A phenylalanine on a helix of the ribosomal silencing factor RsfS, from Chloroflexota, lay at the centre of the site addressed by this antibody Fv. All structures and changes in binding described here were computed, and none was measured.

Target sequence: MNQDTPTAAIARRIVEILEEHKGEDILFLDVSEQVDFTDYFIIVSATSDRMIQALADAVQDKIRDEFKLHSKLQGVSGGGWTLIDLGDIVVHIFSPERREFYDLESLWKEAKTLLRIQ

Starting design: VH: EVQLVQSGAEVKKPGESLKISCKGSGYTFTLGAFGWVRQMPGKGLEWMGIIFDDGSDTRYSPSFQGQVTISADKSITTAYLQWSSLKASDTAMYYCARADRGIPLAYWGQGTLVTVSS VL: DIVMTQTPLSSPVTLGQPASISCRSSQSDVANRLVARISWLQQRPGQPPRLLIYDASNRASGVPDRFSGSGAGTDFTLKISRVEAEDVGVYYCMQSTEQPYTFGGGTKVEIK

Binder residues are marked HC (heavy chain) or LC (light chain), and unmarked residues belong to the target. Numbering is sequential along each chain.

In the starting design, the first baseline, that phenylalanine, Phe101, was surrounded by HC Ala33, HC Ile50, HC Phe52 and HC Ala99. Beside it, HC Asp57 formed a salt bridge with Arg98, and HC Arg101 formed another with Glu100. The light chain reached across to Phe37, Asp85, Leu107 and Trp108.

Trial 1 combined HC Gly102Arg in CDR-H3 with LC Val30Ile in CDR-L1. The glycine had shared a backbone hydrogen bond with Phe101, while the valine had no consistent partner. The result was a large predicted loss, and the variant could not be placed reliably. Arginine may have crowded the close approach of the two backbones, though neither substitution was tested alone.

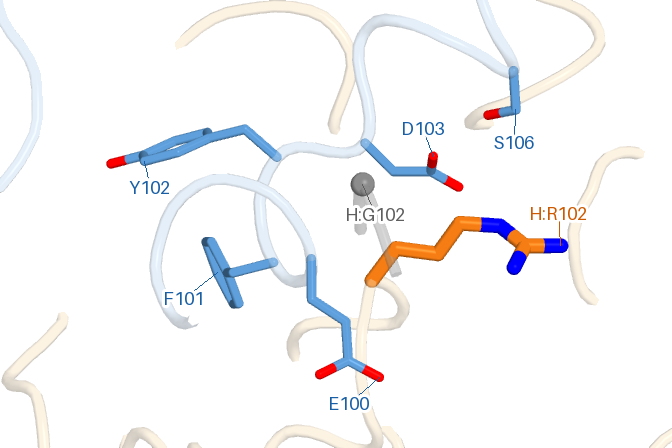
HC Gly102Arg near Glu100, Phe101 and Tyr102, with the old side chain gray, the new one orange and target residues blue. In every panel, a dashed line is a polar contact in that particular model; the description keeps to bonds found in a majority of the models.

Trial 2 made two substitutions in CDR-H2, HC Phe52Tyr and HC Arg59Glu. The phenylalanine had rested against Arg98 and Phe101, and the arginine had hydrogen-bonded to the Gly79 backbone. By the model, this variant was far less likely to bind. Its pose was uncertain. Glutamate cannot replace arginine as a hydrogen-bond donor, but the added tyrosine hydroxyl could also have contributed.

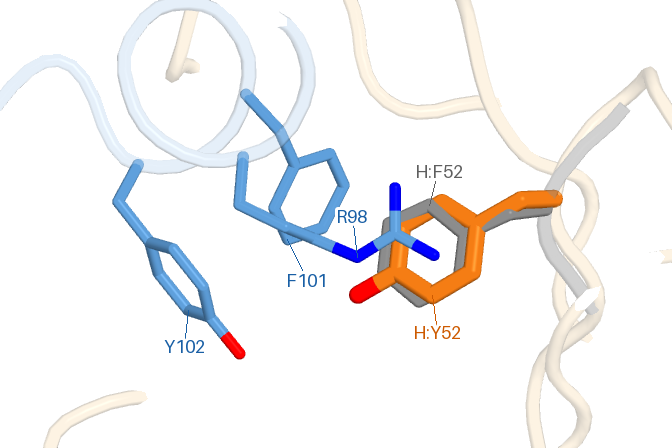
HC Phe52Tyr, overlaid on the baseline pose, with Arg98, Phe101 and Tyr102.

In trial 3, HC Thr30Val replaced a CDR-H1 residue that only grazed Glu100. A large predicted loss followed, with no dependable pose. Valine keeps threonine's shape but lacks its hydroxyl, which perhaps supported the loop. The faint target contact did not explain the result.

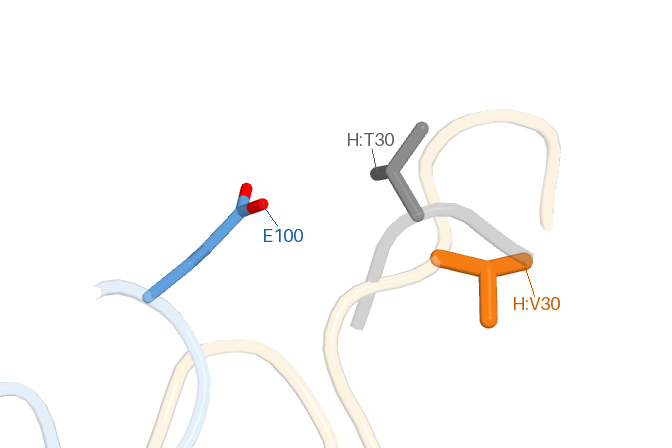
HC Thr30Val, overlaid on the baseline pose, beside Glu100.

Trial 4 introduced LC Asp29Leu and LC Asn32Leu in CDR-L1. The aspartate had brushed Phe37, and the asparagine had lightly touched Gln74 and Leu83. Binding became far less likely, by the model, and no clear arrangement emerged. Short polar side chains often stabilize turns, so the leucines may have altered the loop's shape.

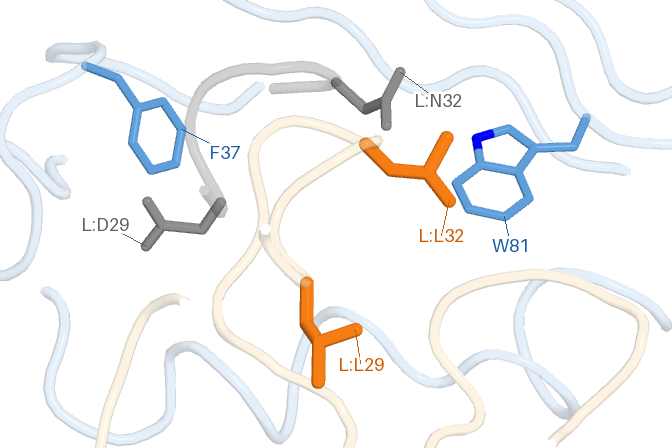
LC Asn32Leu and LC Asp29Leu with Phe37 and Trp81.

Trial 5 paired HC Arg59Thr with LC Leu34Asp. The arginine had bonded to the Gly79 backbone, and the CDR-L1 leucine had skimmed Phe37, Leu83, His92 and Leu104. Together the substitutions gave a large predicted loss and left the pose unresolved. A carboxylate would probably be costly on this mostly hydrophobic patch, and threonine may have been too short to reach Gly79.

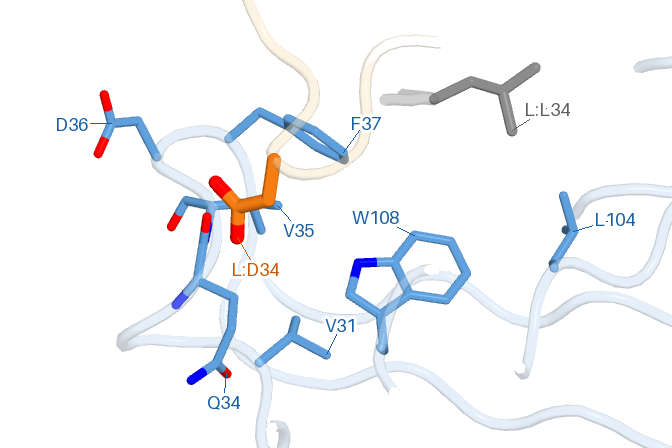
LC Leu34Asp, overlaid on the baseline pose, near Val35, Phe37, Leu104 and Trp108.

Trial 6 tested LC Val30Pro, at a position with no lasting target contact. The predicted loss was large, and the complex could not be modelled with confidence. Proline restricts the backbone and removes an amide hydrogen, so it may have distorted the loop that presented LC Arg33 and LC Val35 to Phe37.

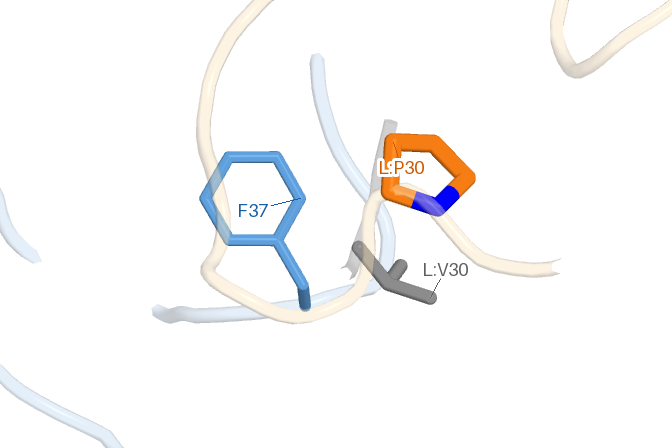
LC Val30Pro, overlaid on the baseline pose, with Phe37.

In trial 7, HC Leu31Gly removed a CDR-H1 side chain that had lain against Glu100. This brought a large predicted gain, and the variant became the baseline. Glycine made only glancing contact with Glu97, Glu100 and Phe101, while HC Phe29 now settled against Glu100. Taking a bulky hydrophobic group away from this acidic stretch of helix probably let the loop fit more comfortably.

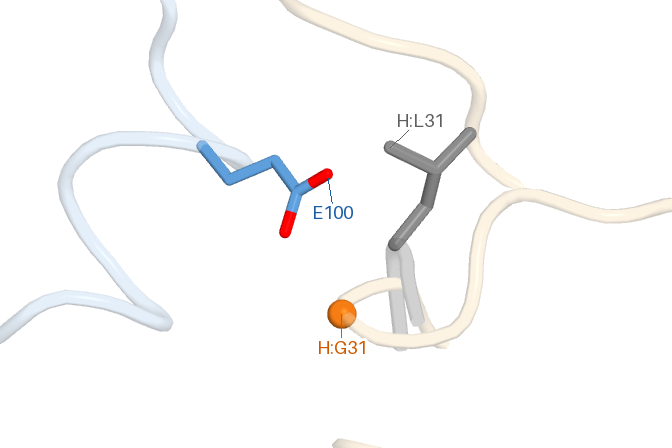
HC Leu31Gly beside Glu100.

Trial 8 combined HC Asp100Glu in CDR-H3 with LC Gln99Leu in CDR-L3. The old residues had been in marginal contact with Phe101 and Tyr102, respectively. The variant was more likely to bind, by the model, and both substitutions were carried forward. HC Glu100 had no steady partner, whereas LC Leu99 lay against Ser77 and hydrogen-bonded to it through its own backbone. LC Val30 gained contact with Val76, and LC Arg33 bonded to the Gly87 backbone. HC Asp54 lost a salt bridge with Arg98 but also escaped the like charge of Glu97. Closer seating of the light chain may explain the gain, although neither substitution could be credited alone.

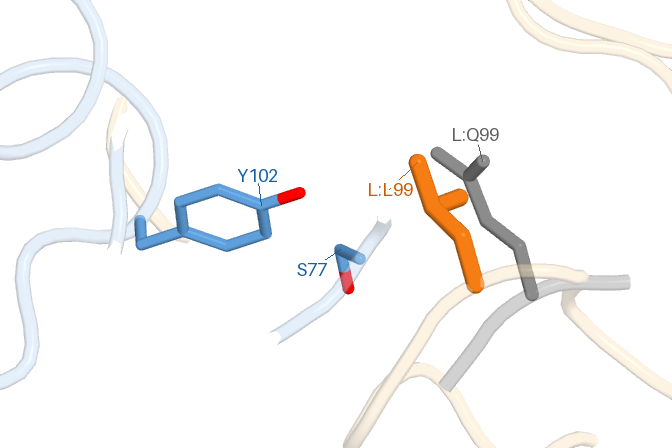
LC Gln99Leu with Ser77 and Tyr102.

Trial 9 joined HC Phe52Tyr to LC Asp55Pro in CDR-L2. The phenylalanine had contacted Arg98 and Phe101, and the aspartate had leaned on Leu107. The outcome was a large predicted loss. Tyrosine kept the ring's partners, but proline scarcely reached Leu107, and the pose shifted. Some contacts formed, including LC Leu34 with Asp85, while LC Val30 left Val76 and LC Arg33 lost its bond to the Phe37 backbone. Either substitution could have displaced the binder.

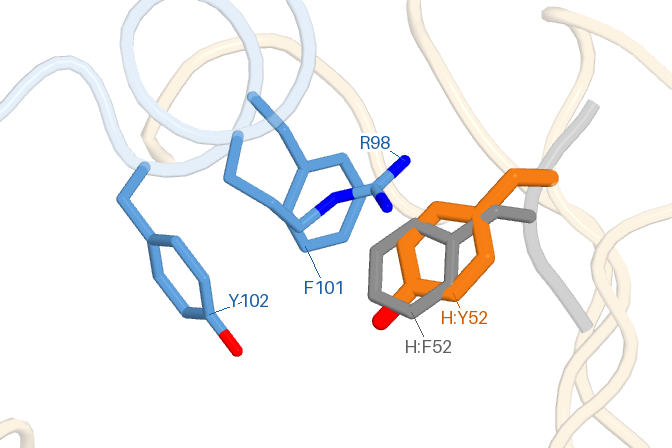
HC Phe52Tyr with Arg98, Phe101 and Tyr102.

Trial 10 made HC Phe52Val alone, exchanging the ring beside Arg98 and Phe101 for a short, branched side chain. By the model, the variant was far less likely to bind, and its placement was unreliable. Valine presumably could not cover both residues as a broad aromatic face had.

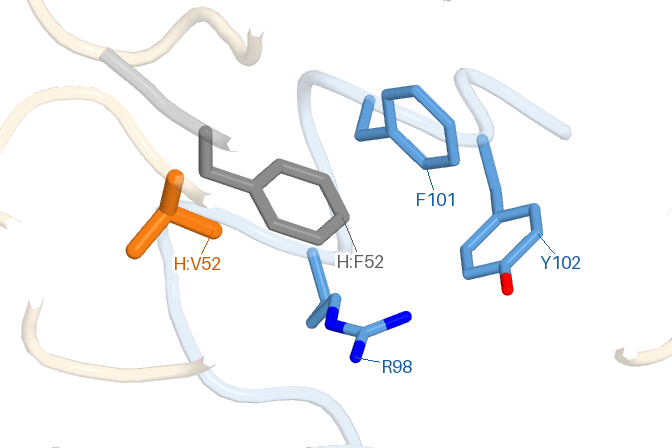
HC Phe52Val with Arg98, Phe101 and Tyr102.

In trial 11, LC Asn32Trp enlarged a residue that in this baseline only brushed Phe37. It produced a large predicted loss. Tryptophan hydrogen-bonded to Gln74 and spread over Val76, Trp81 and Leu83, but the binder moved: LC Arg33 lost its hold on Phe37, and LC Val30 came away from Val76. Making room for the ring apparently cost more than its new contacts returned.

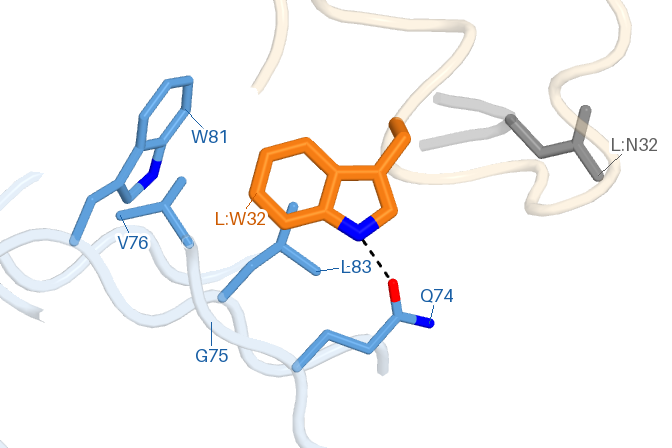
LC Asn32Trp with Gln74, Val76, Trp81 and Leu83.

Trial 12 made HC Gly31Ser in CDR-H1 and HC Ile50Leu in CDR-H2. Both old residues by then touched Phe101 only lightly. The pair gave a predicted gain and entered the baseline. Serine sat against Glu100 and hydrogen-bonded to it, leucine remained at the edge of Phe101, and HC Arg101 lost contact with Asp103. Either the new bond or a better fit of leucine could have been responsible, and this trial did not separate them.

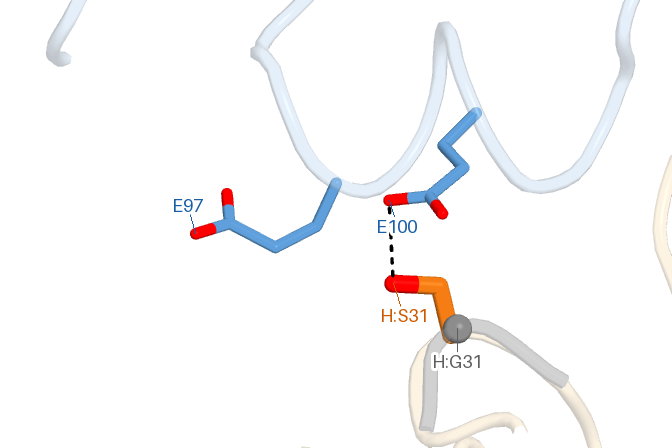
HC Gly31Ser with Glu97 and Glu100.

Trial 13 combined HC Leu50Tyr with LC Arg37Phe. The leucine had grazed Phe101, while the CDR-L1 arginine had bonded to the Tyr102 backbone and lain along Leu107. A large predicted loss resulted, without a trustworthy pose. Phenylalanine cannot supply that side-chain hydrogen bond, and tyrosine may have been too bulky beside Phe101.

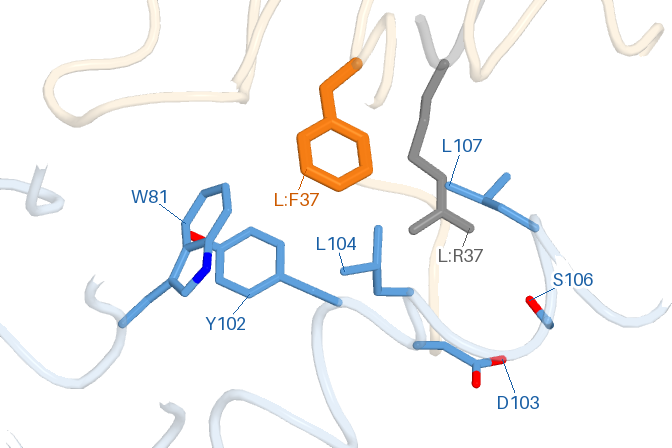
LC Arg37Phe near Trp81, Tyr102, Asp103 and Leu107.

Trial 14 introduced LC Val30Gln and LC Arg33Phe. The valine had rested on Gln74 and Val76. The arginine had formed a salt bridge with Asp85, bonded to the backbones of Phe37 and Gly87, and contacted Leu83. The variant was less likely to bind, by the model. Phenylalanine stayed against Leu83 and Asp85 without the polar bonds, and glutamine only skimmed Gln74 through Ser77. Both changes plausibly loosened the modelled grip of CDR-L1.

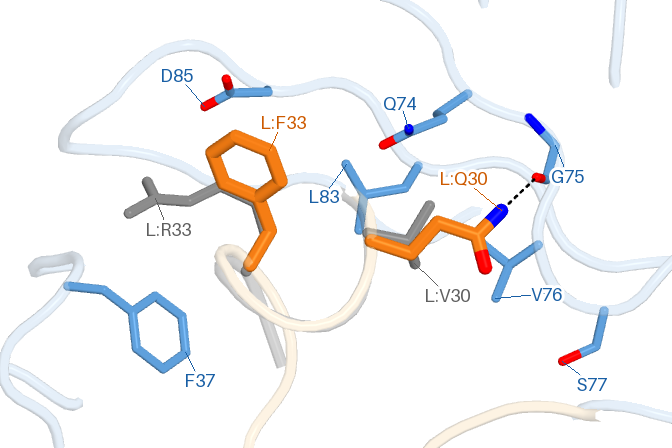
LC Arg33Phe and LC Val30Gln with Phe37, Gln74, Val76, Leu83 and Asp85.

In trial 15, HC Ser31Gly removed the side chain that hydrogen-bonded to Glu100. Predicted binding was essentially unchanged, and the baseline kept serine. Glycine just touched Phe101, while HC Arg101 moved against Glu100, perhaps compensating. This variant differed from the trial 8 design only by HC Ile50Leu, suggesting that leucine supplied much of the gain in trial 12, though its contacts did not show why.

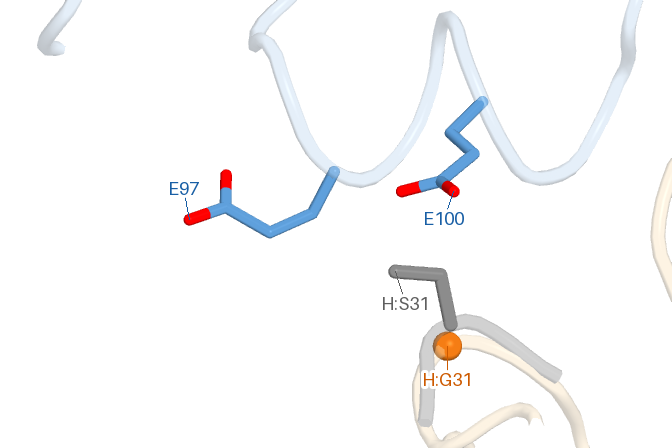
HC Ser31Gly with Glu97 and Glu100.

Trial 16 tested HC Ala33Val, at a CDR-H1 position directly against Phe101. The model made this variant far less likely to bind. Valine still met Phe101, and HC Arg101 added contacts with Glu100 and Asp103, so the contacts did not explain the loss. The space beside the ring may have been too tight for a branched side chain.

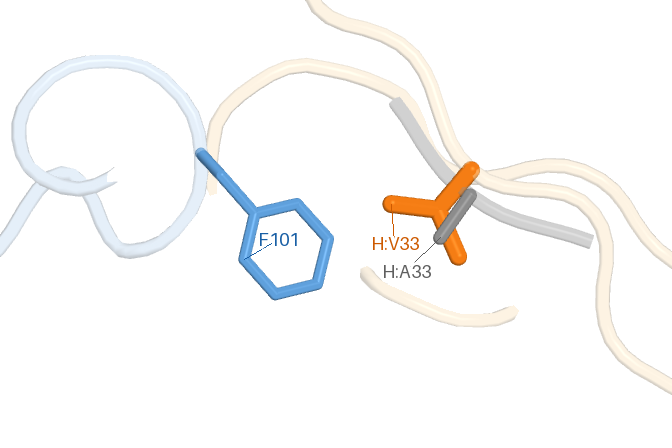
HC Ala33Val beside Phe101.

The best design overall was that of trial 12, which carried HC Leu31Ser, HC Ile50Leu, HC Asp100Glu and LC Gln99Leu relative to the start. It showed a large predicted gain over the starting design and had a confidently modelled interface.

Final design: VH: EVQLVQSGAEVKKPGESLKISCKGSGYTFTSGAFGWVRQMPGKGLEWMGLIFDDGSDTRYSPSFQGQVTISADKSITTAYLQWSSLKASDTAMYYCARAERGIPLAYWGQGTLVTVSS VL: DIVMTQTPLSSPVTLGQPASISCRSSQSDVANRLVARISWLQQRPGQPPRLLIYDASNRASGVPDRFSGSGAGTDFTLKISRVEAEDVGVYYCMQSTELPYTFGGGTKVEIK

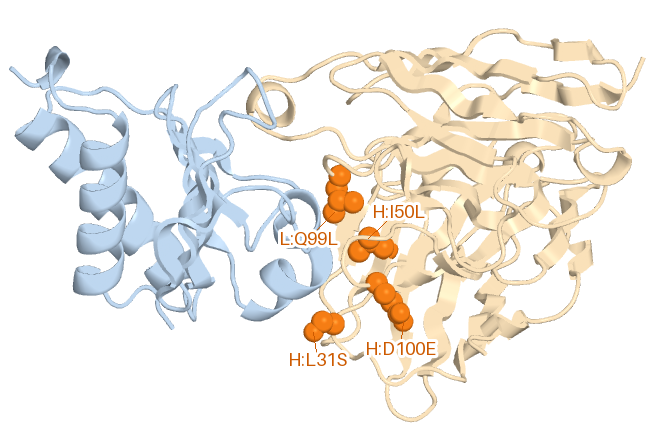
The whole final complex, with the target pale blue, the binder pale orange and the side chains that differ from the start as orange spheres.

For this target, the predictions favored a close fit around Phe101: phenylalanine at HC 52, alanine at HC 33 and probably leucine at HC 50, alongside HC Ala99 and the backbone bond from HC Gly102. On the charged face of the same helix, the best design kept salt bridges from HC Asp57 to Arg98 and from HC Arg101 to Glu100. HC 31 did best with a small residue, either serine or glycine. HC Arg59 and LC Leu99 supplied hydrogen bonds to the loop from Ser77 to Gly79.

On the light chain, the favored designs used LC Arg33 and LC Arg37 to reach Asp85 and the target backbone, with hydrophobic side chains at LC 30, LC 34 and LC 35 covering Val76, Trp81, Leu83, Phe37 and Trp108. Much of that evidence came from paired substitutions, and LC Val35 was never varied. The predictions argued against leucine at HC 31, valine at HC 30, HC 33 or HC 52, proline at LC 30, and a large ring at LC 32 that won local contacts at the expense of those its neighbours already made.